The target is a bacterial ester cyclase: MTVETIERQAAIVTGPVITRRGASVGGGIMCLGVATMDPVEVMRRFVEQFQSEGKTEVAEELLADDFVDHCPMPGMGTDRNAVMQLFAMLRGAIPDLHVTIQRQFADGDRVATYKTFSGTHKGTFLGIPATGNSVNFDVIDIVRVTDGKMREHWNGVDSATLMQQLGVAG

The starting antibody Fv, with heavy (HC) and light (LC) chains each numbered sequentially: VH: QVQLVQSGAEVKKPGESLKISCKGSGYSFTSYLVGWVRQKPGKGLEWVGIILPSKSIPRYSPSFQGLVTFSADKSSSTAYLQWSSLQASDTAIYYCARIVIKNFLRFMDVWGQGTTVTVSS VL: QSVLTQPPSASGTPGQRVTISCSGGSSDIGGKNVNWYQQLPATAPKLLIYNNNNRASGVSDRFSGSKSGTSASLAISGLQSVDEADYFCAASDNFEGATLFGGGTKLTVL

Predicted starting complex, target first:
Amino acid sequence: MTVETIERQAAIVTGPVITRRGASVGGGIMCLGVATMDPVEVMRRFVEQFQSEGKTEVAEELLADDFVDHCPMPGMGTDRNAVMQLFAMLRGAIPDLHVTIQRQFADGDRVATYKTFSGTHKGTFLGIPATGNSVNFDVIDIVRVTDGKMREHWNGVDSATLMQQLGVAG
Amino acid sequence: QVQLVQSGAEVKKPGESLKISCKGSGYSFTSYLVGWVRQKPGKGLEWVGIILPSKSIPRYSPSFQGLVTFSADKSSSTAYLQWSSLQASDTAIYYCARIVIKNFLRFMDVWGQGTTVTVSS
Amino acid sequence: QSVLTQPPSASGTPGQRVTISCSGGSSDIGGKNVNWYQQLPATAPKLLIYNNNNRASGVSDRFSGSKSGTSASLAISGLQSVDEADYFCAASDNFEGATLFGGGTKLTVL
């Protein structure tokens, strides 16, 4: 185990971390609290803290400056700002939006997440006026994560179920 | 075959009320939004708004808010556009259209033939 | 209130290719899907293109659409006299659902 490996696994450091900067000897350096977060942990934080809880500062931390969405909402941009705009609009339409991870795993730097979006339709979405209906639909996405940052995104959305729940044919 | 059939032409005076209709057939009427579009003589197309027929919930363009009322009757598969007090500037052809939403794409795939409304003293 | 900008007229001769432009500000068209409608004389509009470049069912492959930034374009190849019509672009967003139409282009086949 290298010092680099230890640093990469210690993703978050809070408060006083006295022992993390201990003296080093040869190739053995004290554990420092700076590490690249595991790709699965990056995506767990993104889904739970941003998509579900609405903490925009988490999305700003985790989305790379060069982030690209390969499956953008039609007519929207493909960059990190488009992600922020999409979720602001989704929370306007579904203020109680909650996202539940059903399955999540990685193959190298690619993280697959199967998740369920739920809430109540209380604002306009796709021109559909607020119906008060419950929504509950599935999304599968793949995100490439390197150096603790989200770089590329692909997805599939069960849009037919969502449209039916909003009172229109999907 | 999917069809939207609108009520016939109307000639009215300023201040009169009017209700025009748009009847859908050949599809599940309550499963699609109905859009309304105005075309003044010699002019282009203007979005008036939409109605969700399953719940009779309208949404108006800001330019038409308070000027028109949408409604729908599920049992007759008919959407309505209504004025409480017509003005000469309301003279136009009014189209209804079926709005399709598929994979987050929205477009008006089937249009009614239009209702000509003429308002003059 | 912004209107998408189209040339008021266009013309071509049979067999030629004609392009009709549609432009607006970034808030009018940049983040929105562009549809194209054909209105033959004294008839209702008919959907030609949706989502920038997809042909509606039954529409000839002589019609094509594209979008780049704040501009969209309808191209008609192999121009025919039956193509003489008004053509309207329309932009819709994914959330507000408002539709913003272009002013229309009258196409004349010479």

All structures and effects on binding here were computed from a model of the interface, not measured.

## Variant 1

LC N94L and F95P left predicted binding essentially unchanged. In CDR-L3, Asn94 had hydrogen-bonded to the backbone of target Pro74 and Leu126, whereas leucine lay against Met73, Met76 and Leu126. LC Phe95 had touched target Leu86, Met89 and Phe125 and bonded to the Leu126 backbone, while proline only grazed the surface. The new hydrophobic contacts may have offset the losses. The starting design remained the template.

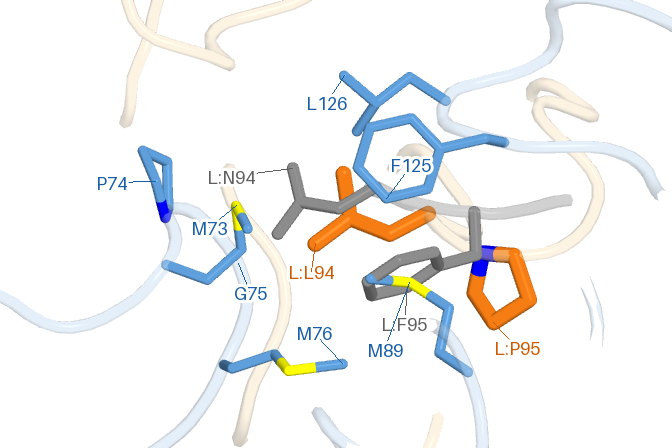
LC N94L and F95P near target Met73, Met76, Met89 and Leu126, with old side chains gray, new ones orange and target residues blue. In every panel, a dashed line is a polar contact in that particular model; only those that persist from model to model count as bonds in the text.

## Variant 2

With HC I57L and LC N33T, predicted affinity increased. In CDR-H2, Leu57 kept isoleucine's contact with target Pro129 and added Thr131, perhaps because its branch sits farther from the backbone. In CDR-L1, Thr33 still touched target Pro74 but lacked asparagine's hydrogen bond to Gly75. Some contacts faded elsewhere, and neither substitution was tested alone. This became the template.

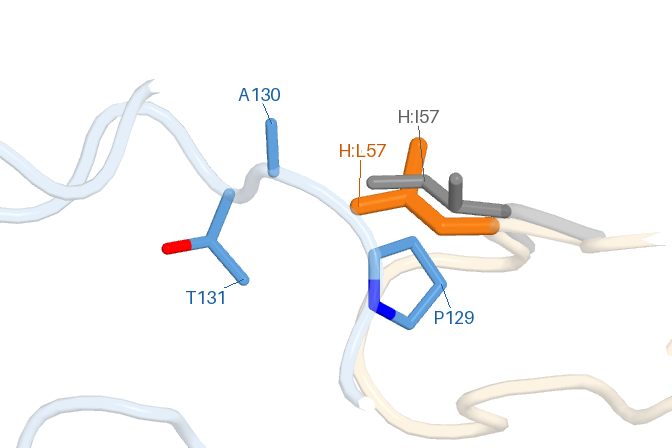
HC I57L beside target Pro129, Ala130 and Thr131.

## Variant 3

HC S31K, HC R106L and LC E96T ranked higher. In CDR-H1, Lys31 kept serine's backbone hydrogen bond to target Ala169 and also rested against that residue. In CDR-H3, Arg106 had only brushed target Leu126 in the template, but leucine settled against it, a plausible hydrophobic gain. LC position 96 stayed peripheral, and HC Leu33 gained contact with target Gly127. All three substitutions were carried forward.

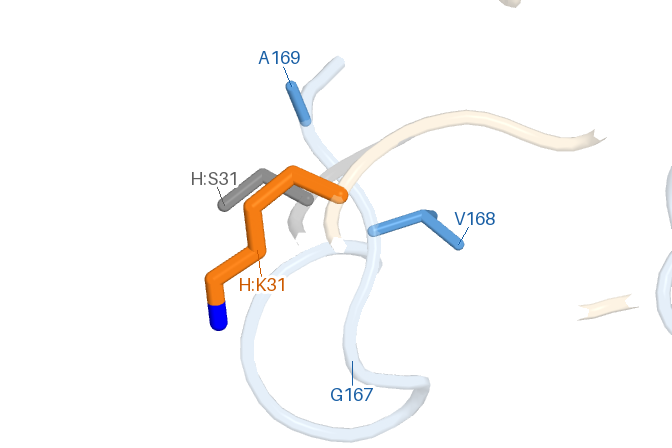
HC S31K beside target Gly167, Val168 and Ala169.

## Variant 4

Predicted binding was much weaker with HC Y32S, P58D and L106Y. Serine lost the contact that the Tyr32 ring had made with target Ala169. HC Tyr106 still met target Leu126, and HC position 58 stayed marginal, but HC Leu33 left target Gly127. Losing the ring or the proline's rigidity may have loosened the fit.

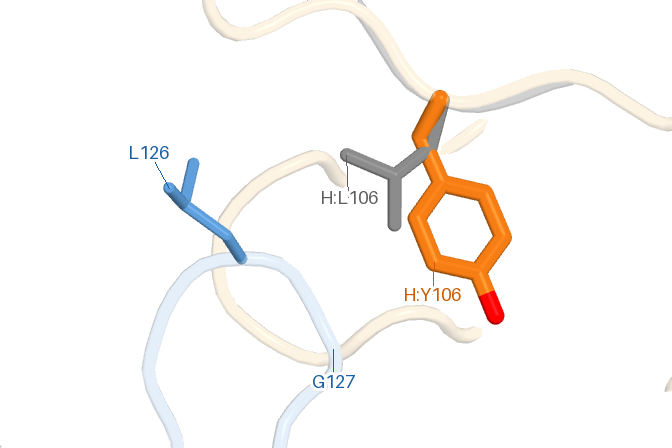
HC L106Y beside target Leu126 and Gly127.

## Variant 5

HC L57T, F104D, L105F and L106T ranked far lower, and the model could not place the antibody reliably. In the template, CDR-H3 Phe104 had contacted target Met73, Pro74, Leu126, Val157 and Ser159. A carboxylate would suit that largely nonpolar patch poorly, though the other substitutions also altered contacting residues.

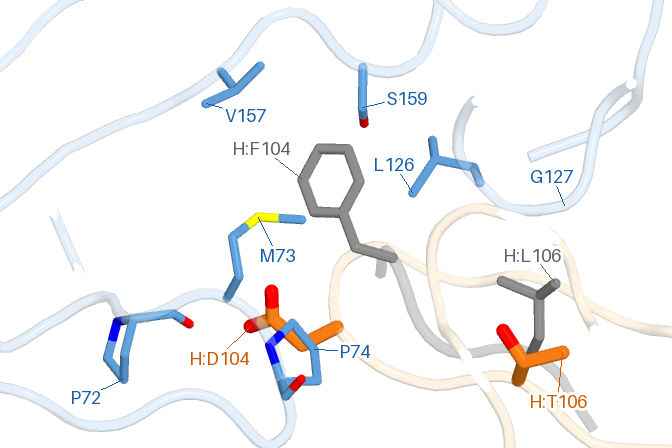
HC F104D and L106T laid onto the template's pose, near target Met73, Pro74, Leu126 and Val157.

## Variant 6

HC Y32V and L57I decreased predicted affinity. Valine gave up tyrosine's contact with target Ala169, whose backbone hydrogen bond shifted from HC Lys31 to Thr30. HC Ile57 touched the same target residues as leucine, but nearby HC Lys55 lost its bond to the target Thr131 backbone. Either loop could have been responsible.

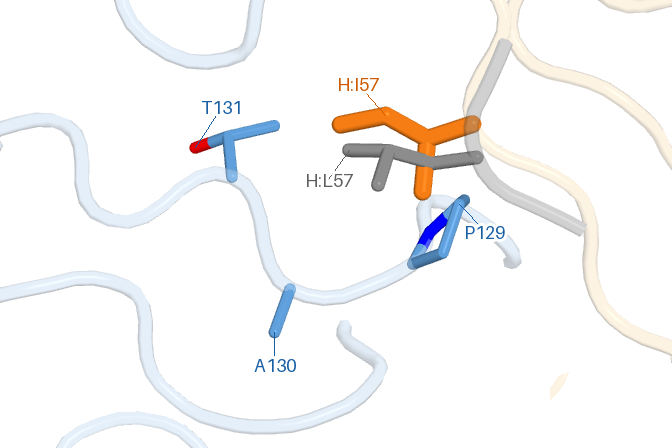
HC L57I next to target Pro129, Ala130 and Thr131.

## Variant 7

Combining HC L33F, L57H and I101L with LC T33N made predicted binding much weaker. No dependable binding arrangement emerged, so the new contacts were unknown. HC Leu33 and Ile101 had together covered target Leu126, Gly127 and Ile128, and reshaping both may have spoiled the fit around that loop.

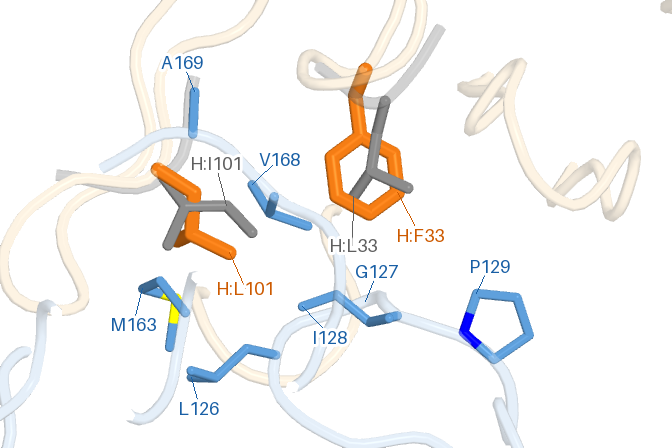
HC I101L and L33F with target Leu126, Gly127, Ile128 and Met163.

## Variant 8

HC S54R, L105M and L106K ranked much lower. Arg54 reached target Gly167, which serine had only skimmed, and HC Met105 preserved the contact with target Pro74. HC Lys106, however, mostly lost leucine's hold on target Leu126, suggesting that a charged side chain suited this spot poorly. LC Phe95 also withdrew from target Leu90 and Ala93.

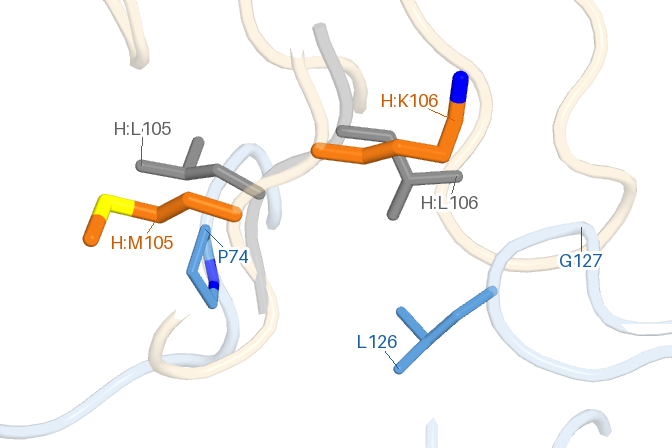
HC L105M and L106K near target Pro74, Leu126 and Gly127.

## Variant 9

LC K32R and S92T made no appreciable difference to the ranking. Arginine, like lysine, only grazed target Gly75, and neither residue at LC position 92 engaged the target consistently. These conservative changes lay outside the main contacts, and the template was kept.

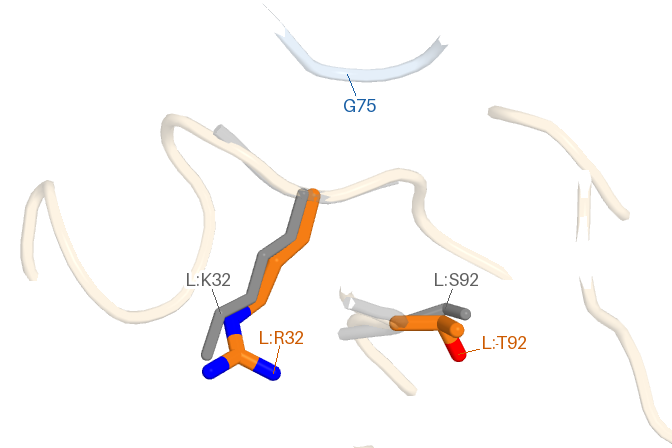
LC K32R and S92T, shown with target Gly75.

## Variant 10

Predicted affinity fell sharply with HC F104Y, HC L105D and LC K32R. HC Tyr104 kept most of phenylalanine's contacts, exchanging target Val157 for Met163, while HC Asp105 lost leucine's contact with target Pro74. LC Arg32 formed a backbone hydrogen bond with target Gly75. Since K32R had been tolerated in variant 9, the added polarity in CDR-H3 was the likelier cause.

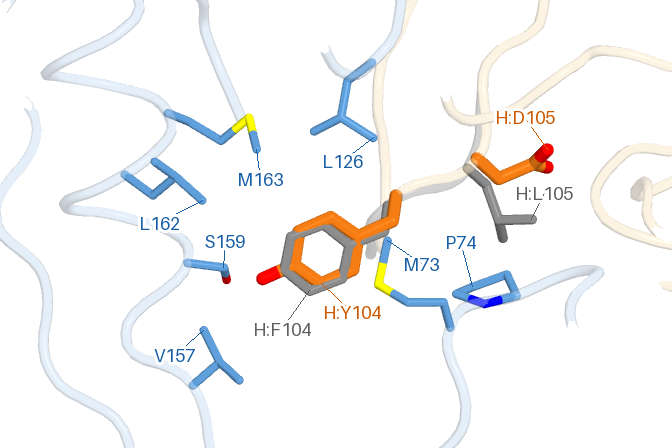
HC F104Y and L105D near target Met73, Pro74, Leu126 and Met163.

## Variant 11

HC P58V, HC F104R and LC N94F ranked far below the template, and the modelled complex was too uncertain to read contacts from. HC Pro58 and LC Asn94 had touched the target only lightly. Replacing the well-engaged HC Phe104 with a charged residue was therefore the main suspect, as in variant 5.

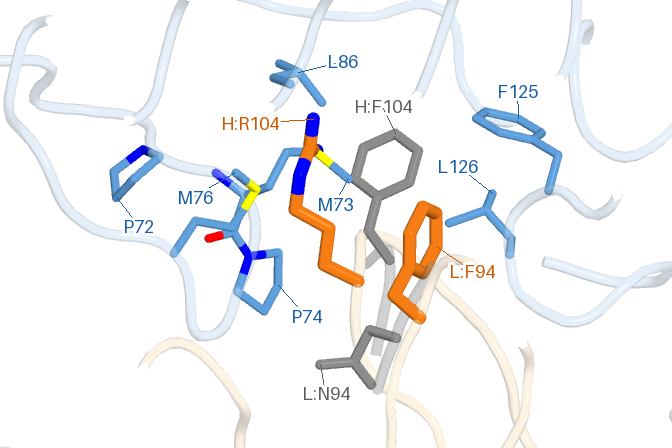
HC F104R and LC N94F overlaid on the template's pose, near target Met73, Pro74, Phe125 and Leu126.

## Variant 12

HC I101S and LC F95Y greatly weakened predicted binding. The small, polar HC Ser101 lost isoleucine's contacts with target Leu126 and Ile128. LC Tyr95 kept its backbone hydrogen bonds to target Leu126 and Gly127, but its ring traded Leu90, Ala93 and Phe125 for Met73, Met76 and Leu126. Variant 1 had tolerated proline there, which pointed toward I101S without isolating it.

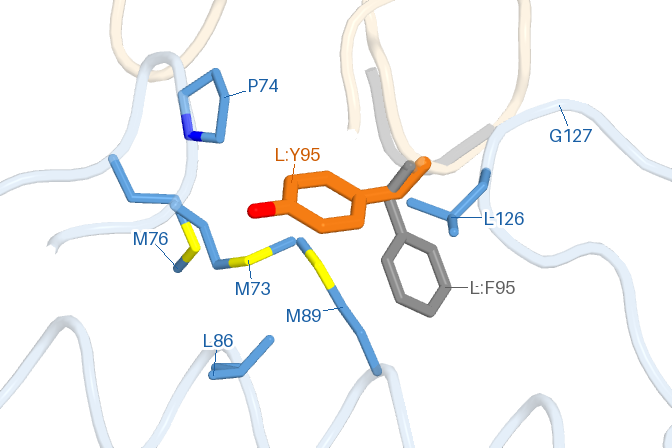
LC F95Y near target Met73, Met76, Met89, Leu126 and Gly127.

## Variant 13

With HC P58W and LC K32N, the ranking dropped steeply. Trp58, like proline, hardly met target Pro129, and LC Asn32 gained a backbone hydrogen bond to target Gly75. Those contacts did not explain the drop. However, HC Lys55 lost its bonds to target Thr131 and Asn133, and HC Leu33 left Gly127, so removing the proline may have disturbed CDR-H2 and its surroundings.

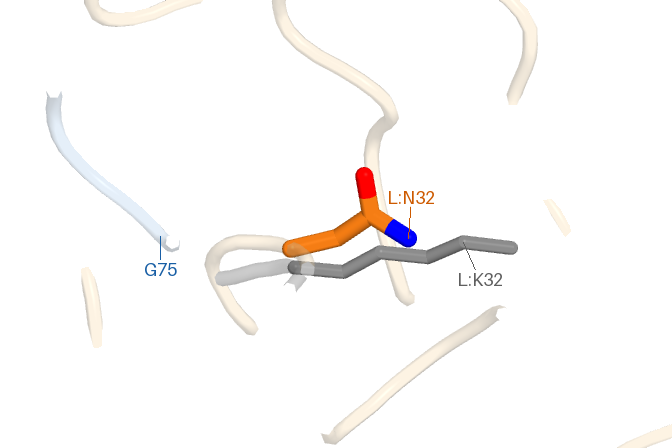
LC K32N beside target Gly75.

## Variant 14

Predicted binding was weaker for HC L57H and N103G together with LC G31F and T96E. HC His57 kept target Pro129 but lost Thr131, and HC Lys55 again lost its hydrogen bonds. LC Phe31 reached target Met76 and Gly77, where glycine had made little contact, while HC position 103 and LC position 96 stayed marginal. The CDR-H2 losses may have outweighed that gain.

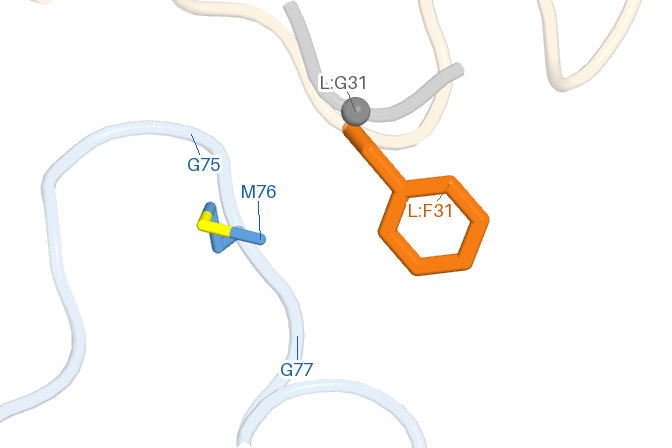
LC G31F beside target Gly75, Met76 and Gly77.

## Variant 15

HC S28T, I50S and L105V with LC A98D increased predicted affinity. HC Val105 kept leucine's contact with target Pro74, and the other three positions had little or no target contact before or after. Elsewhere, HC Lys31 gained target Val168, HC Phe104 exchanged Val157 for Met163, and LC Gly31 bonded to the Gly75 backbone, while LC Phe95 lost Leu90 and Ala93. The benefit may have been indirect, and all four substitutions were retained.

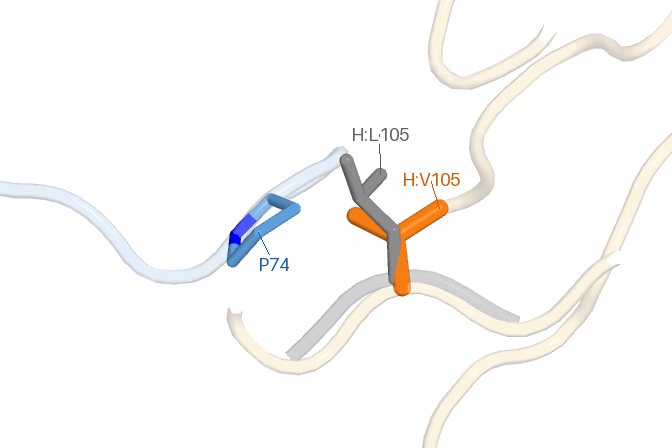
HC L105V beside target Pro74.

## What the predictions favor

Variant 15 was the best design, ranking far above the start with a confidently modelled interface. It carried HC S28T, S31K, I50S, I57L, L105V and R106L, plus LC N33T, E96T and A98D.

Its sequence: VH: QVQLVQSGAEVKKPGESLKISCKGSGYTFTKYLVGWVRQKPGKGLEWVGSILPSKSLPRYSPSFQGLVTFSADKSSSTAYLQWSSLQASDTAIYYCARIVIKNFVLFMDVWGQGTTVTVSS VL: QSVLTQPPSASGTPGQRVTISCSGGSSDIGGKTVNWYQQLPATAPKLLIYNNNNRASGVSDRFSGSKSGTSASLAISGLQSVDEADYFCAASDNFTGDTLFGGGTKLTVL

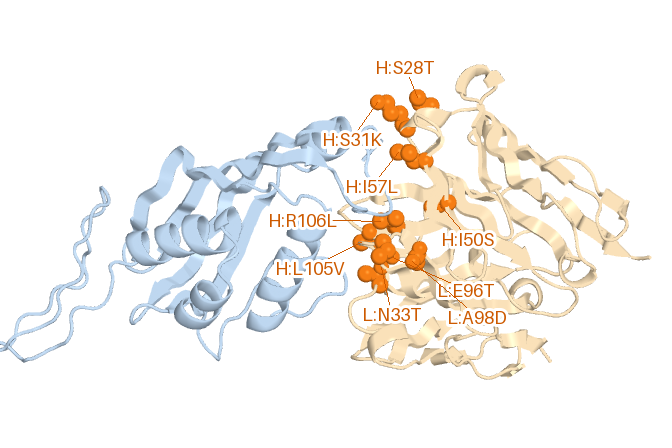
The whole final complex, with the target pale blue, the binder pale orange and side chains that differ from the start as orange spheres.

The predictions favor a hydrophobic CDR-H3 against the target loops around Pro74 and Leu126. That means phenylalanine at HC 104, isoleucine at HC 101 against target Leu126 and Ile128, valine or leucine at HC 105 against Pro74, and leucine at HC 106 against Leu126.

Around that core, they favor HC Leu33 on target Gly127, HC Leu57 on Pro129 and Thr131, and HC Lys55 hydrogen-bonding to Thr131 and Asn133. HC Lys31 and the Tyr32 ring hold target Ala169. LC Phe95 adds contacts with target Met89 and Phe125 and backbone bonds to Leu126 and Gly127, although that position showed some tolerance.

The changes to avoid are charged or more polar residues at HC 101 and 104 to 106, loss of the ring at HC 32, and replacement of HC Pro58 despite its slight contact. Substitutions always came in groups, so these preferences are inferences from the predicted trends.